A nanobody for a beetle cathepsin propeptide inhibitor domain

How does a binder hold on to a surface where greasy side chains lie among charged ones? Covering hydrocarbon releases ordered water, but burying a charge is costly unless a partner replaces the water it loses. That is the problem posed by this largely helical site on a cathepsin propeptide inhibitor domain-containing protein from Tenebrionidae, the darkling beetles. All structures and binding outcomes here are computed, and none is measured.

The target sequence is: MDQPVALTEEYIEEKWNEFKEKFRKNYADEEEENYRKGLFITSLKMVEDHNEKYENGLVNYKMGINQYADYSKDEMPSRR

The starting binder, a 112-residue nanobody, is: EVQLVESGGGLVQAGGSLRLSCVASGITLSGTVLAWYRQPPGNERDWVATIMGTSTYYADSVKGRFTVSRDNAKNTLYLQMNSLEPEDTATYYCWDITFNIWGQGTLVTVSS

Here is the predicted structure of the unmutated complex.
Amino acid sequence: MDQPVALTEEYIEEKWNEFKEKFRKNYADEEEENYRKGLFITSLKMVEDHNEKYENGLVNYKMGINQYADYSKDEMPSRR
Amino acid sequence: EVQLVESGGGLVQAGGSLRLSCVASGITLSGTVLAWYRQPPGNERDWVATIMGTSTYYADSVKGRFTVSRDNAKNTLYLQMNSLEPEDTATYYCWDITFNIWGQGTLVTVSS
């Protein structure tokens, strides 16, 4: 049975590469990139969950990945 | 019925170790993206670690002290926690990110 979009490894990798290209991310080393990728995966899941609610009529707008998707809560200028 | 069930939490002194387990039933963890989160008392859930394929990712606060791993034969996700500090006190949750399924949580209390 086909399912709605699931956050598979392949999908996450595709979105990660798109994010890096779109926002011109240039990490200092592999350690930083891995840390930022872990944060990105969390942000992507939150966006996808919200957009599933949109598709089901539970909210009235879609969310997108922005330049802060690889930021921790402590790094955000405002947590909104 | 689909469930994730965490276990292994408890009271431990600072500097100690615990291993948390998250056993899945009703789904197969193999091939999914899995994470550990924690919720300190009175706070929001914070990301701890993620395993995707063979790659592992860690929050800065736990890097070098915690190790996430998966045993596909036992359908179980693990979190090995070493050099525990009082700041690690929280309820720890496993999360299958791929299918958006959370466990019930297991409490870890680290005392001085």
């Amino acid at each position: 049975m086909d399912q709605p979009v699931a956050l598979t490894e392949e999908y996450i990798e595709e979105k990660w590469n798109e994010f890096k290209e779109k926002f011109r991310k240039n990490y200092a080393d592999e350690e930083e990139e891995n840390y930022r990728k872990g944060l990105f995966i969390t942000s992507l899941k939150m966006v996808e969950d919200h957009n599933e609610k949109y598709e089901n009529g539970l909210v009235n707008y879609k969310m997108g990945i922005n330049q802060y998707a690889d930021y921790s809560k402590d790094e955000m200028p405002s947590r909104r | 019925e689909v469930q994730l069930v965490e276990s292994g939490g408890g009271l431990v002194q600072a500097g100690g170790s615990l291993r948390l387990s998250c056993v899945a039933s009703g789904i197969t963890l193999s091939g999914t993206v899995l994470a550990w989160y924690r919720q300190p008392p009175g706070n929001e859930r914070d990301w701890v670690a993620t395993i995707m394929g063979t790659s592992t990712y860690y929050a800065d606060s736990v890097k070098g002290r915690f190790t996430v791993s998966r045993d596909n034969a036992k359908n179980t996700l693990y979190l090995q926690m070493n050099s525990l500090e009082p700041e690690d006190t929280a309820t720890y949750y496993c999360w299958d990110i791929t299918f958006n399924i959370w466990g019930q949580g297991t409490l870890v209390t680290v005392s001085s």

Numbering runs sequentially along each chain, not by an antibody scheme. Every mutation is in the binder, and each mutant is built from and compared with the reference, the best design so far.

Does Ile97→Asp damage the interface? Result: Yes, predicted binding suffers greatly. In CDR3, Ile97 lies against the target's Leu7 and Lys45 and makes a backbone hydrogen bond to that lysine. With aspartate, the binder has no reliably modelled position. An acid beside a lysine may look attractive, but a lysine side chain is mostly hydrocarbon, and stripping water from a carboxylate next to a leucine probably costs too much.

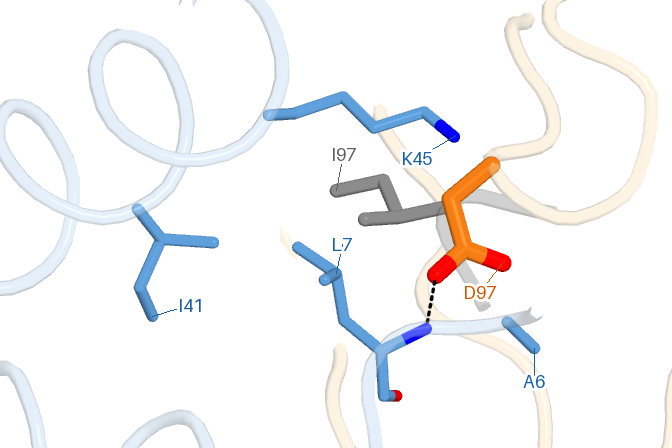
Ile97→Asp near the target's Leu7, Ile41 and Lys45, with the old side chain gray, the new one orange and target residues blue. These views use one predicted model apiece and draw its polar contacts as dashes; the description keeps to bonds found in a majority of the models.

Does Met52→Asn help or harm binding? Result: It harms predicted binding severely. Met52, in CDR2, spreads across the target's Glu9, Ile12, Glu13 and Ile41, whereas the mutant yields no trustworthy complex. A short polar amide is presumably a poor cover for the isoleucines.

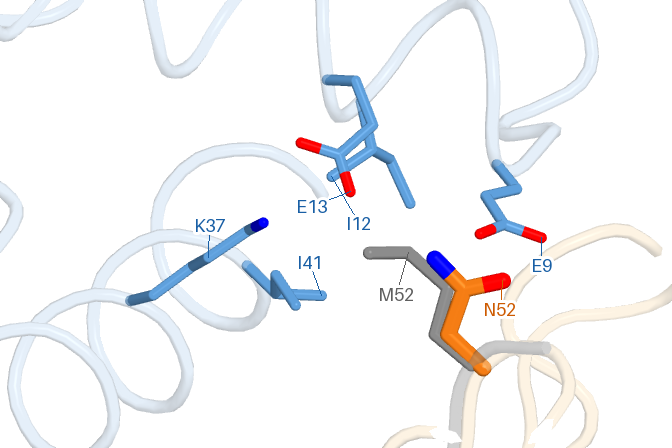
Met52→Asn, overlaid on the reference pose, near the target's Glu9, Ile12, Glu13 and Ile41.

Could Thr98→Val boost affinity? Result: No, it is predicted to reduce it. Thr98, in CDR3, rests on the target's Leu7 and hydrogen bonds to its backbone. Valine has nearly the same shape but no hydroxyl, and it only grazes Leu7. The hydrogen bond probably holds this part of the loop close.

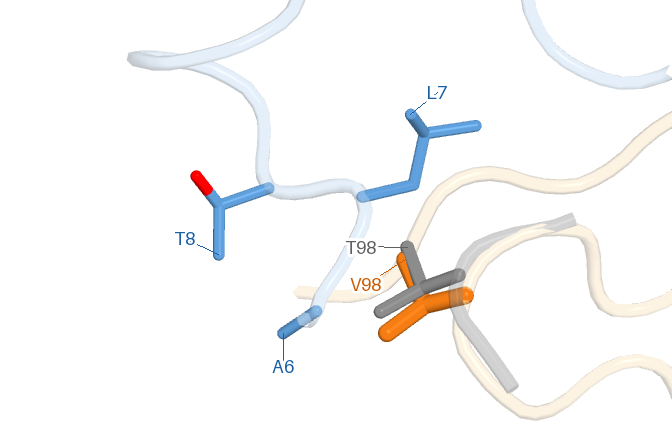
Thr98→Val beside the target's Ala6, Leu7 and Thr8.

What does Met52→Leu do to complex formation? Result: Complex formation is predicted to be disfavoured. Leucine keeps contact with the target's Glu9 and Ile12 but gives up Glu13 and Ile41. Elsewhere, the binder's Tyr57 gains a hydrogen bond to the target's Lys37, while the binder's Thr98 stops packing against Leu7. Leucine fares better than asparagine, suggesting that hydrophobicity matters, but methionine's flexible reach seems to matter too.

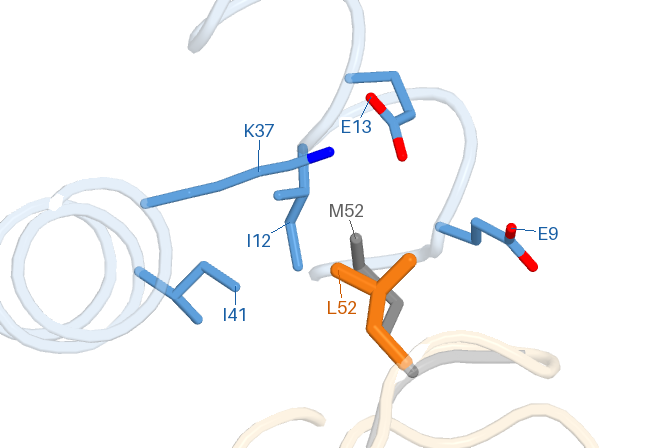
Met52→Leu among the target's Glu9, Ile12, Glu13 and Ile41.

Is the interface damaged by Ser30→Lys + Phe99→Gly? Result: No, predicted binding holds about level. Neither position 30 in CDR1 nor position 99 in CDR3 touches the target consistently, before or after, which may explain why such drastic swaps are tolerated. The binder's Thr98 adds contact with the target's Thr8, to no evident benefit.

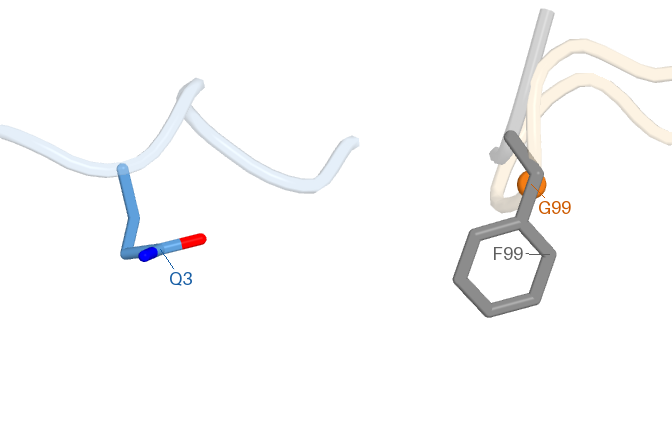
The Phe99→Gly mutation with the target's Gln3.

Is Tyr57→Thr + Ile97→Asp helpful or harmful? Result: Very harmful to predicted binding. Tyr57, in CDR2, covers the target's Asn34, Lys37, Gly38 and Ile41, and Ile97 covers its Leu7 and Lys45. With both replaced, no dependable binding position emerges. Aspartate at 97 does this on its own, so the mutant cannot reveal what threonine at 57 contributes.

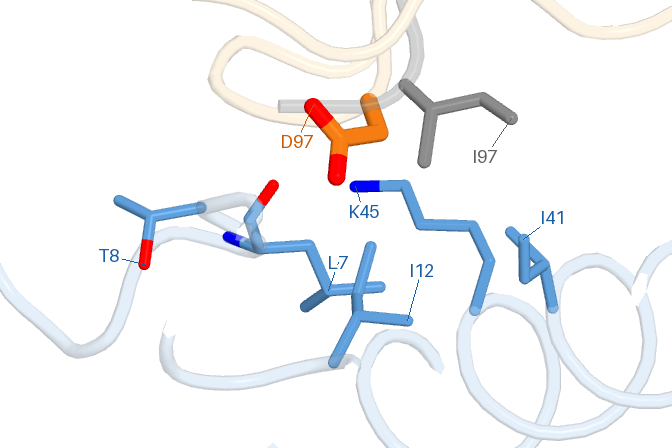
Ile97→Asp, overlaid on the reference pose, near the target's Leu7, Ile12, Ile41 and Lys45.

Might Trp95→Lys strengthen binding? Result: No, predicted binding stays about the same. Trp95, in CDR3, leans on the target's Lys45. Its replacement puts a positive charge near that lysine, and the binder's Tyr37 loses its hydrogen bond to the target's Thr42. The contacts do not explain why this costs so little, although the result suggests that the tryptophan ring is dispensable.

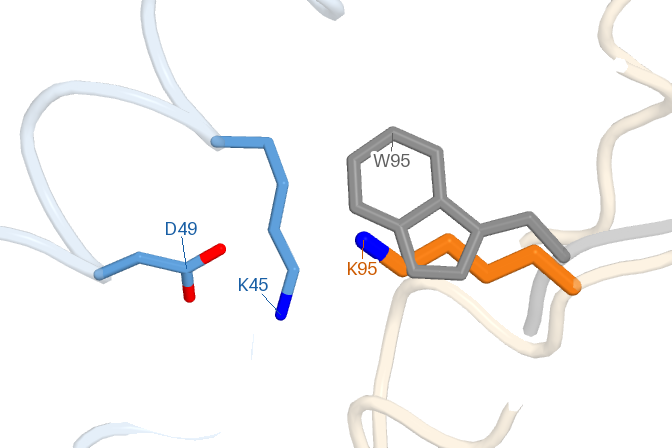
Trp95→Lys near the target's Lys45 and Asp49.

How does Asn100→Ser affect complex formation? Result: Complex formation is predicted to be favoured. Asn100, in CDR3, merely rests against the target's Lys45, while serine makes a hydrogen bond to it. The smaller side chain may place its oxygen better for the lysine's ammonium group. This mutant becomes the reference.

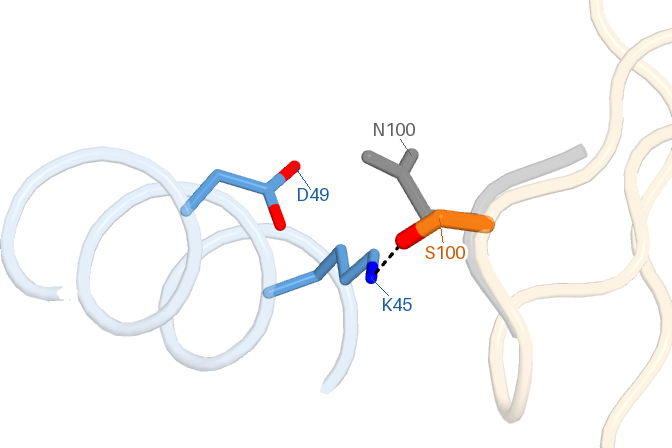
Asn100→Ser near the target's Lys45 and Asp49.

Would Tyr57→Phe + Ala59→Tyr damage the interface? Result: No, the pair is predicted to benefit binding. Phe57 covers the same target residues as tyrosine, Asn34, Lys37, Gly38 and Ile41, so that packing needs no hydroxyl. Also in CDR2, Ala59 has no lasting contact, whereas Tyr59 brushes the target's Tyr35, Leu39, Ser72 and Asp74. The binder's Thr56 gains a backbone hydrogen bond to Asn34. The credit cannot be divided between the mutations, and both pass into the new reference.

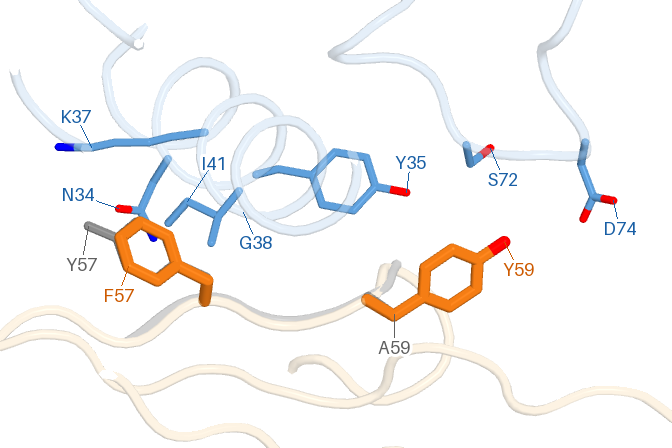
Tyr57→Phe + Ala59→Tyr with the target's Asn34, Tyr35, Lys37, Gly38, Ile41, Ser72 and Asp74.

Does Phe57→Asp help or harm? Result: It does great harm to predicted binding. The ring spanning the target's Asn34, Lys37, Gly38 and Ile41 is gone, and the complex can no longer be modelled with confidence. Glycine leaves an open patch on a helix, well suited to a flat ring. A carboxylate probably covers it badly and is costly to bury, even with Lys37 nearby.

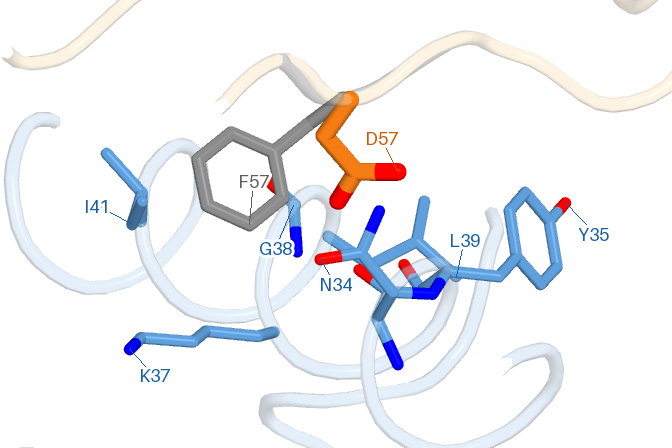
Phe57→Asp, overlaid on the reference pose, near the target's Asn34, Lys37, Gly38 and Ile41.

Could Val33→Ser raise affinity? Result: No, predicted affinity falls sharply. Val33, in CDR1, sits against the target's Ile12, and the serine mutant has no convincing placement on the target. The contact is small, but Ile12 also meets the binder's Met52, so a smaller, polar residue may disrupt a shared hydrophobic cluster.

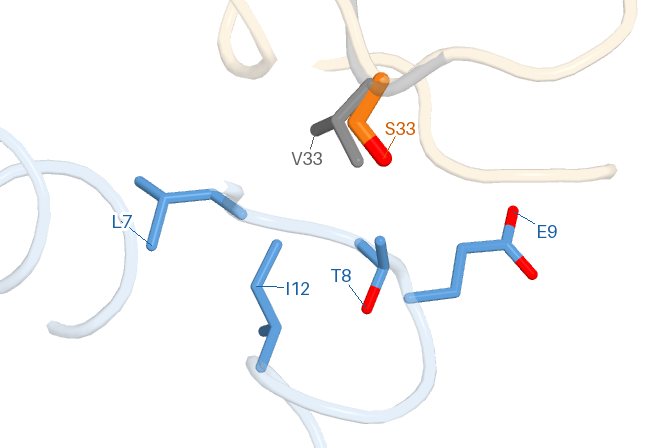
Val33→Ser near the target's Leu7, Glu9 and Ile12.

What is the effect of Trp95→Asn on complex formation? Result: The complex is predicted to be favoured. Asparagine hardly reaches the target's Lys45, where tryptophan packs, but the binder's framework residues Tyr37 and Trp102 now close against that lysine. The binder's Tyr59 also gains a hydrogen bond to the target's Asp74, while Ser100 and the backbone of Ile97 lose theirs to Lys45. Removing bulk may let the neighbours settle, something the long, charged lysine at 95 apparently does not achieve. This mutant becomes the reference.

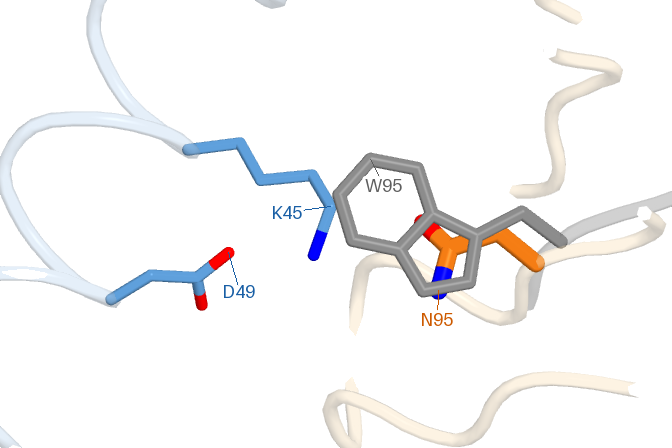
Trp95→Asn near the target's Lys45 and Asp49.

Does the interface suffer from Thr56→Pro? Result: No, binding is predicted to hold. Thr56, in CDR2, makes a backbone hydrogen bond to the target's Asn34, and proline keeps no regular contact. That bond seems to be worth little, perhaps because water can replace it.

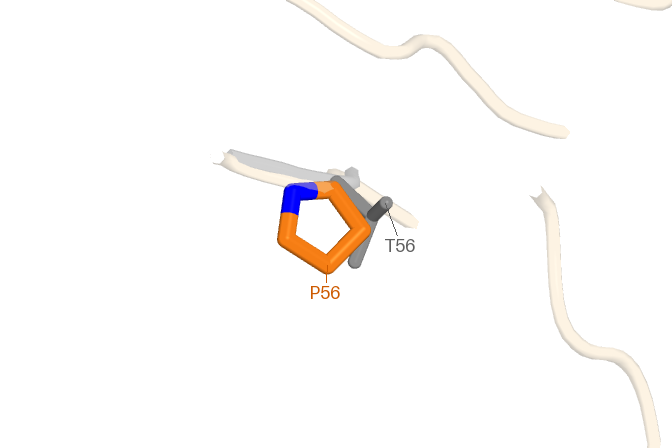
Thr56→Pro, with no target residue close enough to be drawn.

Is Tyr59→Met a help or a hindrance? Result: Neither, really, as predicted binding barely changes. In the reference, Tyr59 lies against the target's Leu39 and Ser72 and hydrogen bonds to its Asp74. Methionine only skims the target's Tyr35. The tyrosine's contacts therefore appear optional, though the reference keeps it.

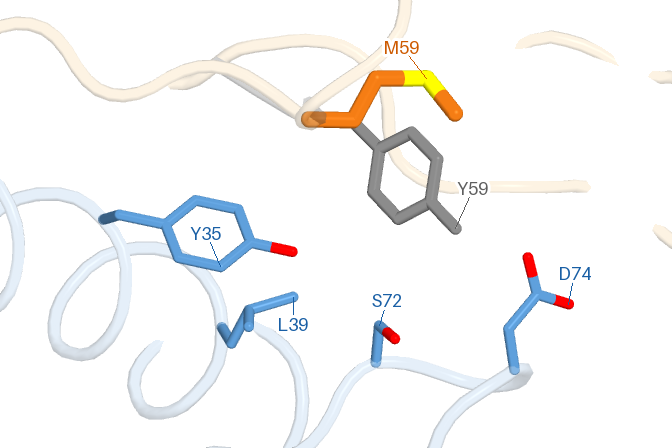
Tyr59→Met near the target's Tyr35, Leu39, Ser72 and Asp74.

Can Phe57→Ile boost binding? Result: No, it is expected to weaken it. Isoleucine retains the target's Gly38 but loses Asn34, Lys37 and Ile41, and the binder's Thr56 loses its bond to Asn34. The binder's Tyr37 gains a hydrogen bond to the target's Thr42, and its Ile97 reaches Ile41, without making up the difference. Hydrophobicity alone seems insufficient without the breadth of a ring.

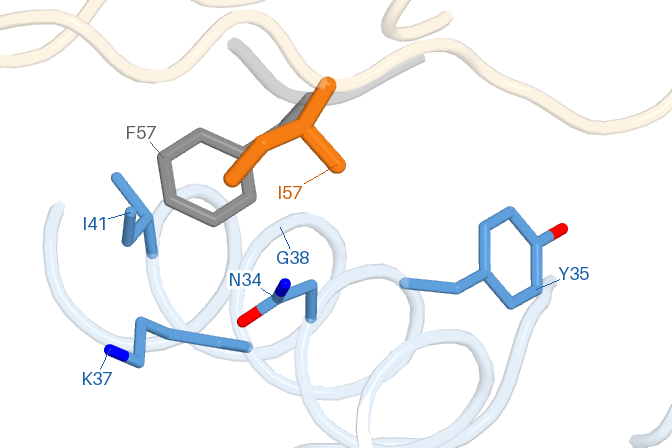
Phe57→Ile with the target's Asn34, Lys37, Gly38 and Ile41.

What follows for complex formation from Phe57→Ser? Result: It is predicted to be disfavoured. Of the ring's partners on the target, serine keeps only Asn34. The binder's Tyr37 and Ile97 trade their packing on Lys45 for a hydrogen bond to Thr42 and contact with Ile41, respectively, and its Trp47 picks up the target's Tyr35. Serine is less damaging than aspartate, which suggests that charge adds a penalty beyond losing the ring.

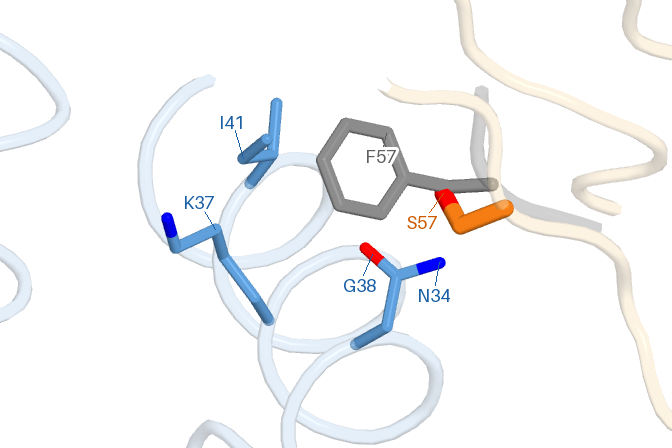
Phe57→Ser with the target's Asn34, Lys37, Gly38 and Ile41.

Would Thr98→Ser damage the interface? Result: Yes, predicted binding suffers. Serine preserves threonine's hydrogen bonds to the backbone of the target's Leu7, but without the methyl group it no longer packs against Leu7 and Thr8. The binder's Tyr37 and Trp102 also lose contact with the target's Lys45. Since valine falls short too, this position appears to need both hydroxyl and methyl.

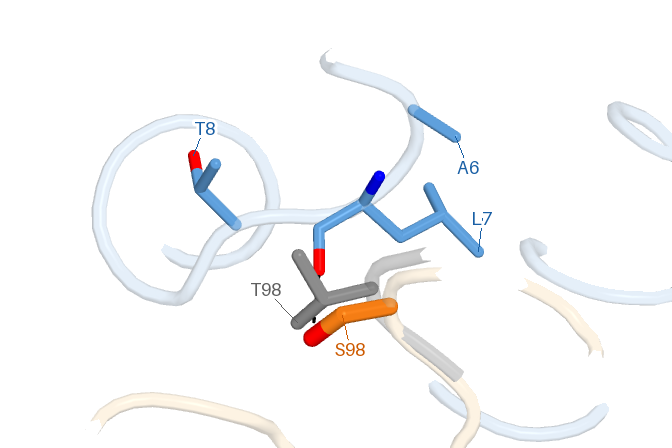
Thr98→Ser beside the target's Ala6, Leu7 and Thr8.

The best design overall carries Tyr57→Phe + Ala59→Tyr + Trp95→Asn + Asn100→Ser. Its interface is modelled with confidence, and its predicted binding is far better than that of the start.

Its sequence is: EVQLVESGGGLVQAGGSLRLSCVASGITLSGTVLAWYRQPPGNERDWVATIMGTSTFYYDSVKGRFTVSRDNAKNTLYLQMNSLEPEDTATYYCNDITFSIWGQGTLVTVSS

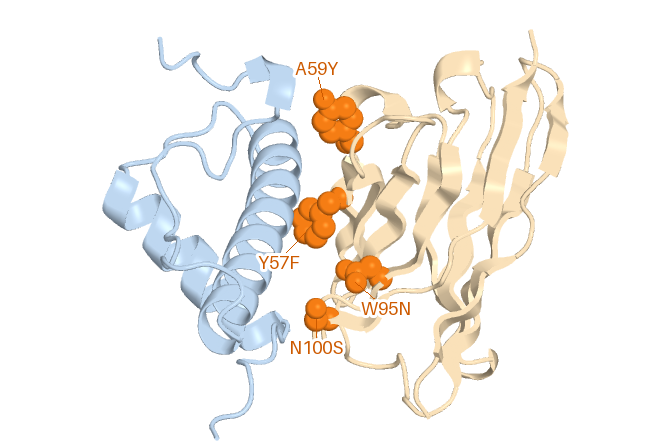
The final complex, with the target pale blue, the binder pale orange and the side chains that differ from the start as orange spheres.

What does this target want from a binder? The predictions favour hydrophobic cover of the right shape: Val33 and a flexible Met52 on the target's Ile12, an aromatic ring at 57 over its Gly38 and Ile41, and Ile97 against its Leu7 and Lys45. At 98 they favour threonine, which both bonds to the backbone of Leu7 and packs there. Near Lys45 they prefer the small, neutral Asn95 and Ser100, with the binder's Tyr37 and Trp102 lying against the lysine.

The modelled framework also sets Trp47 on the target's Gly38, Leu39 and Thr42, and forms salt bridges from Glu44 and Asp46 to the target's Lys73 and from Lys63 to its Glu31, though no mutant tests these. Binder positions 30, 56, 59 and 99 tolerate the changes tried. Above all, the predictions argue against short polar residues at 33 and 52, and against aspartate at 57 or 97, however inviting the target's nearby lysines look.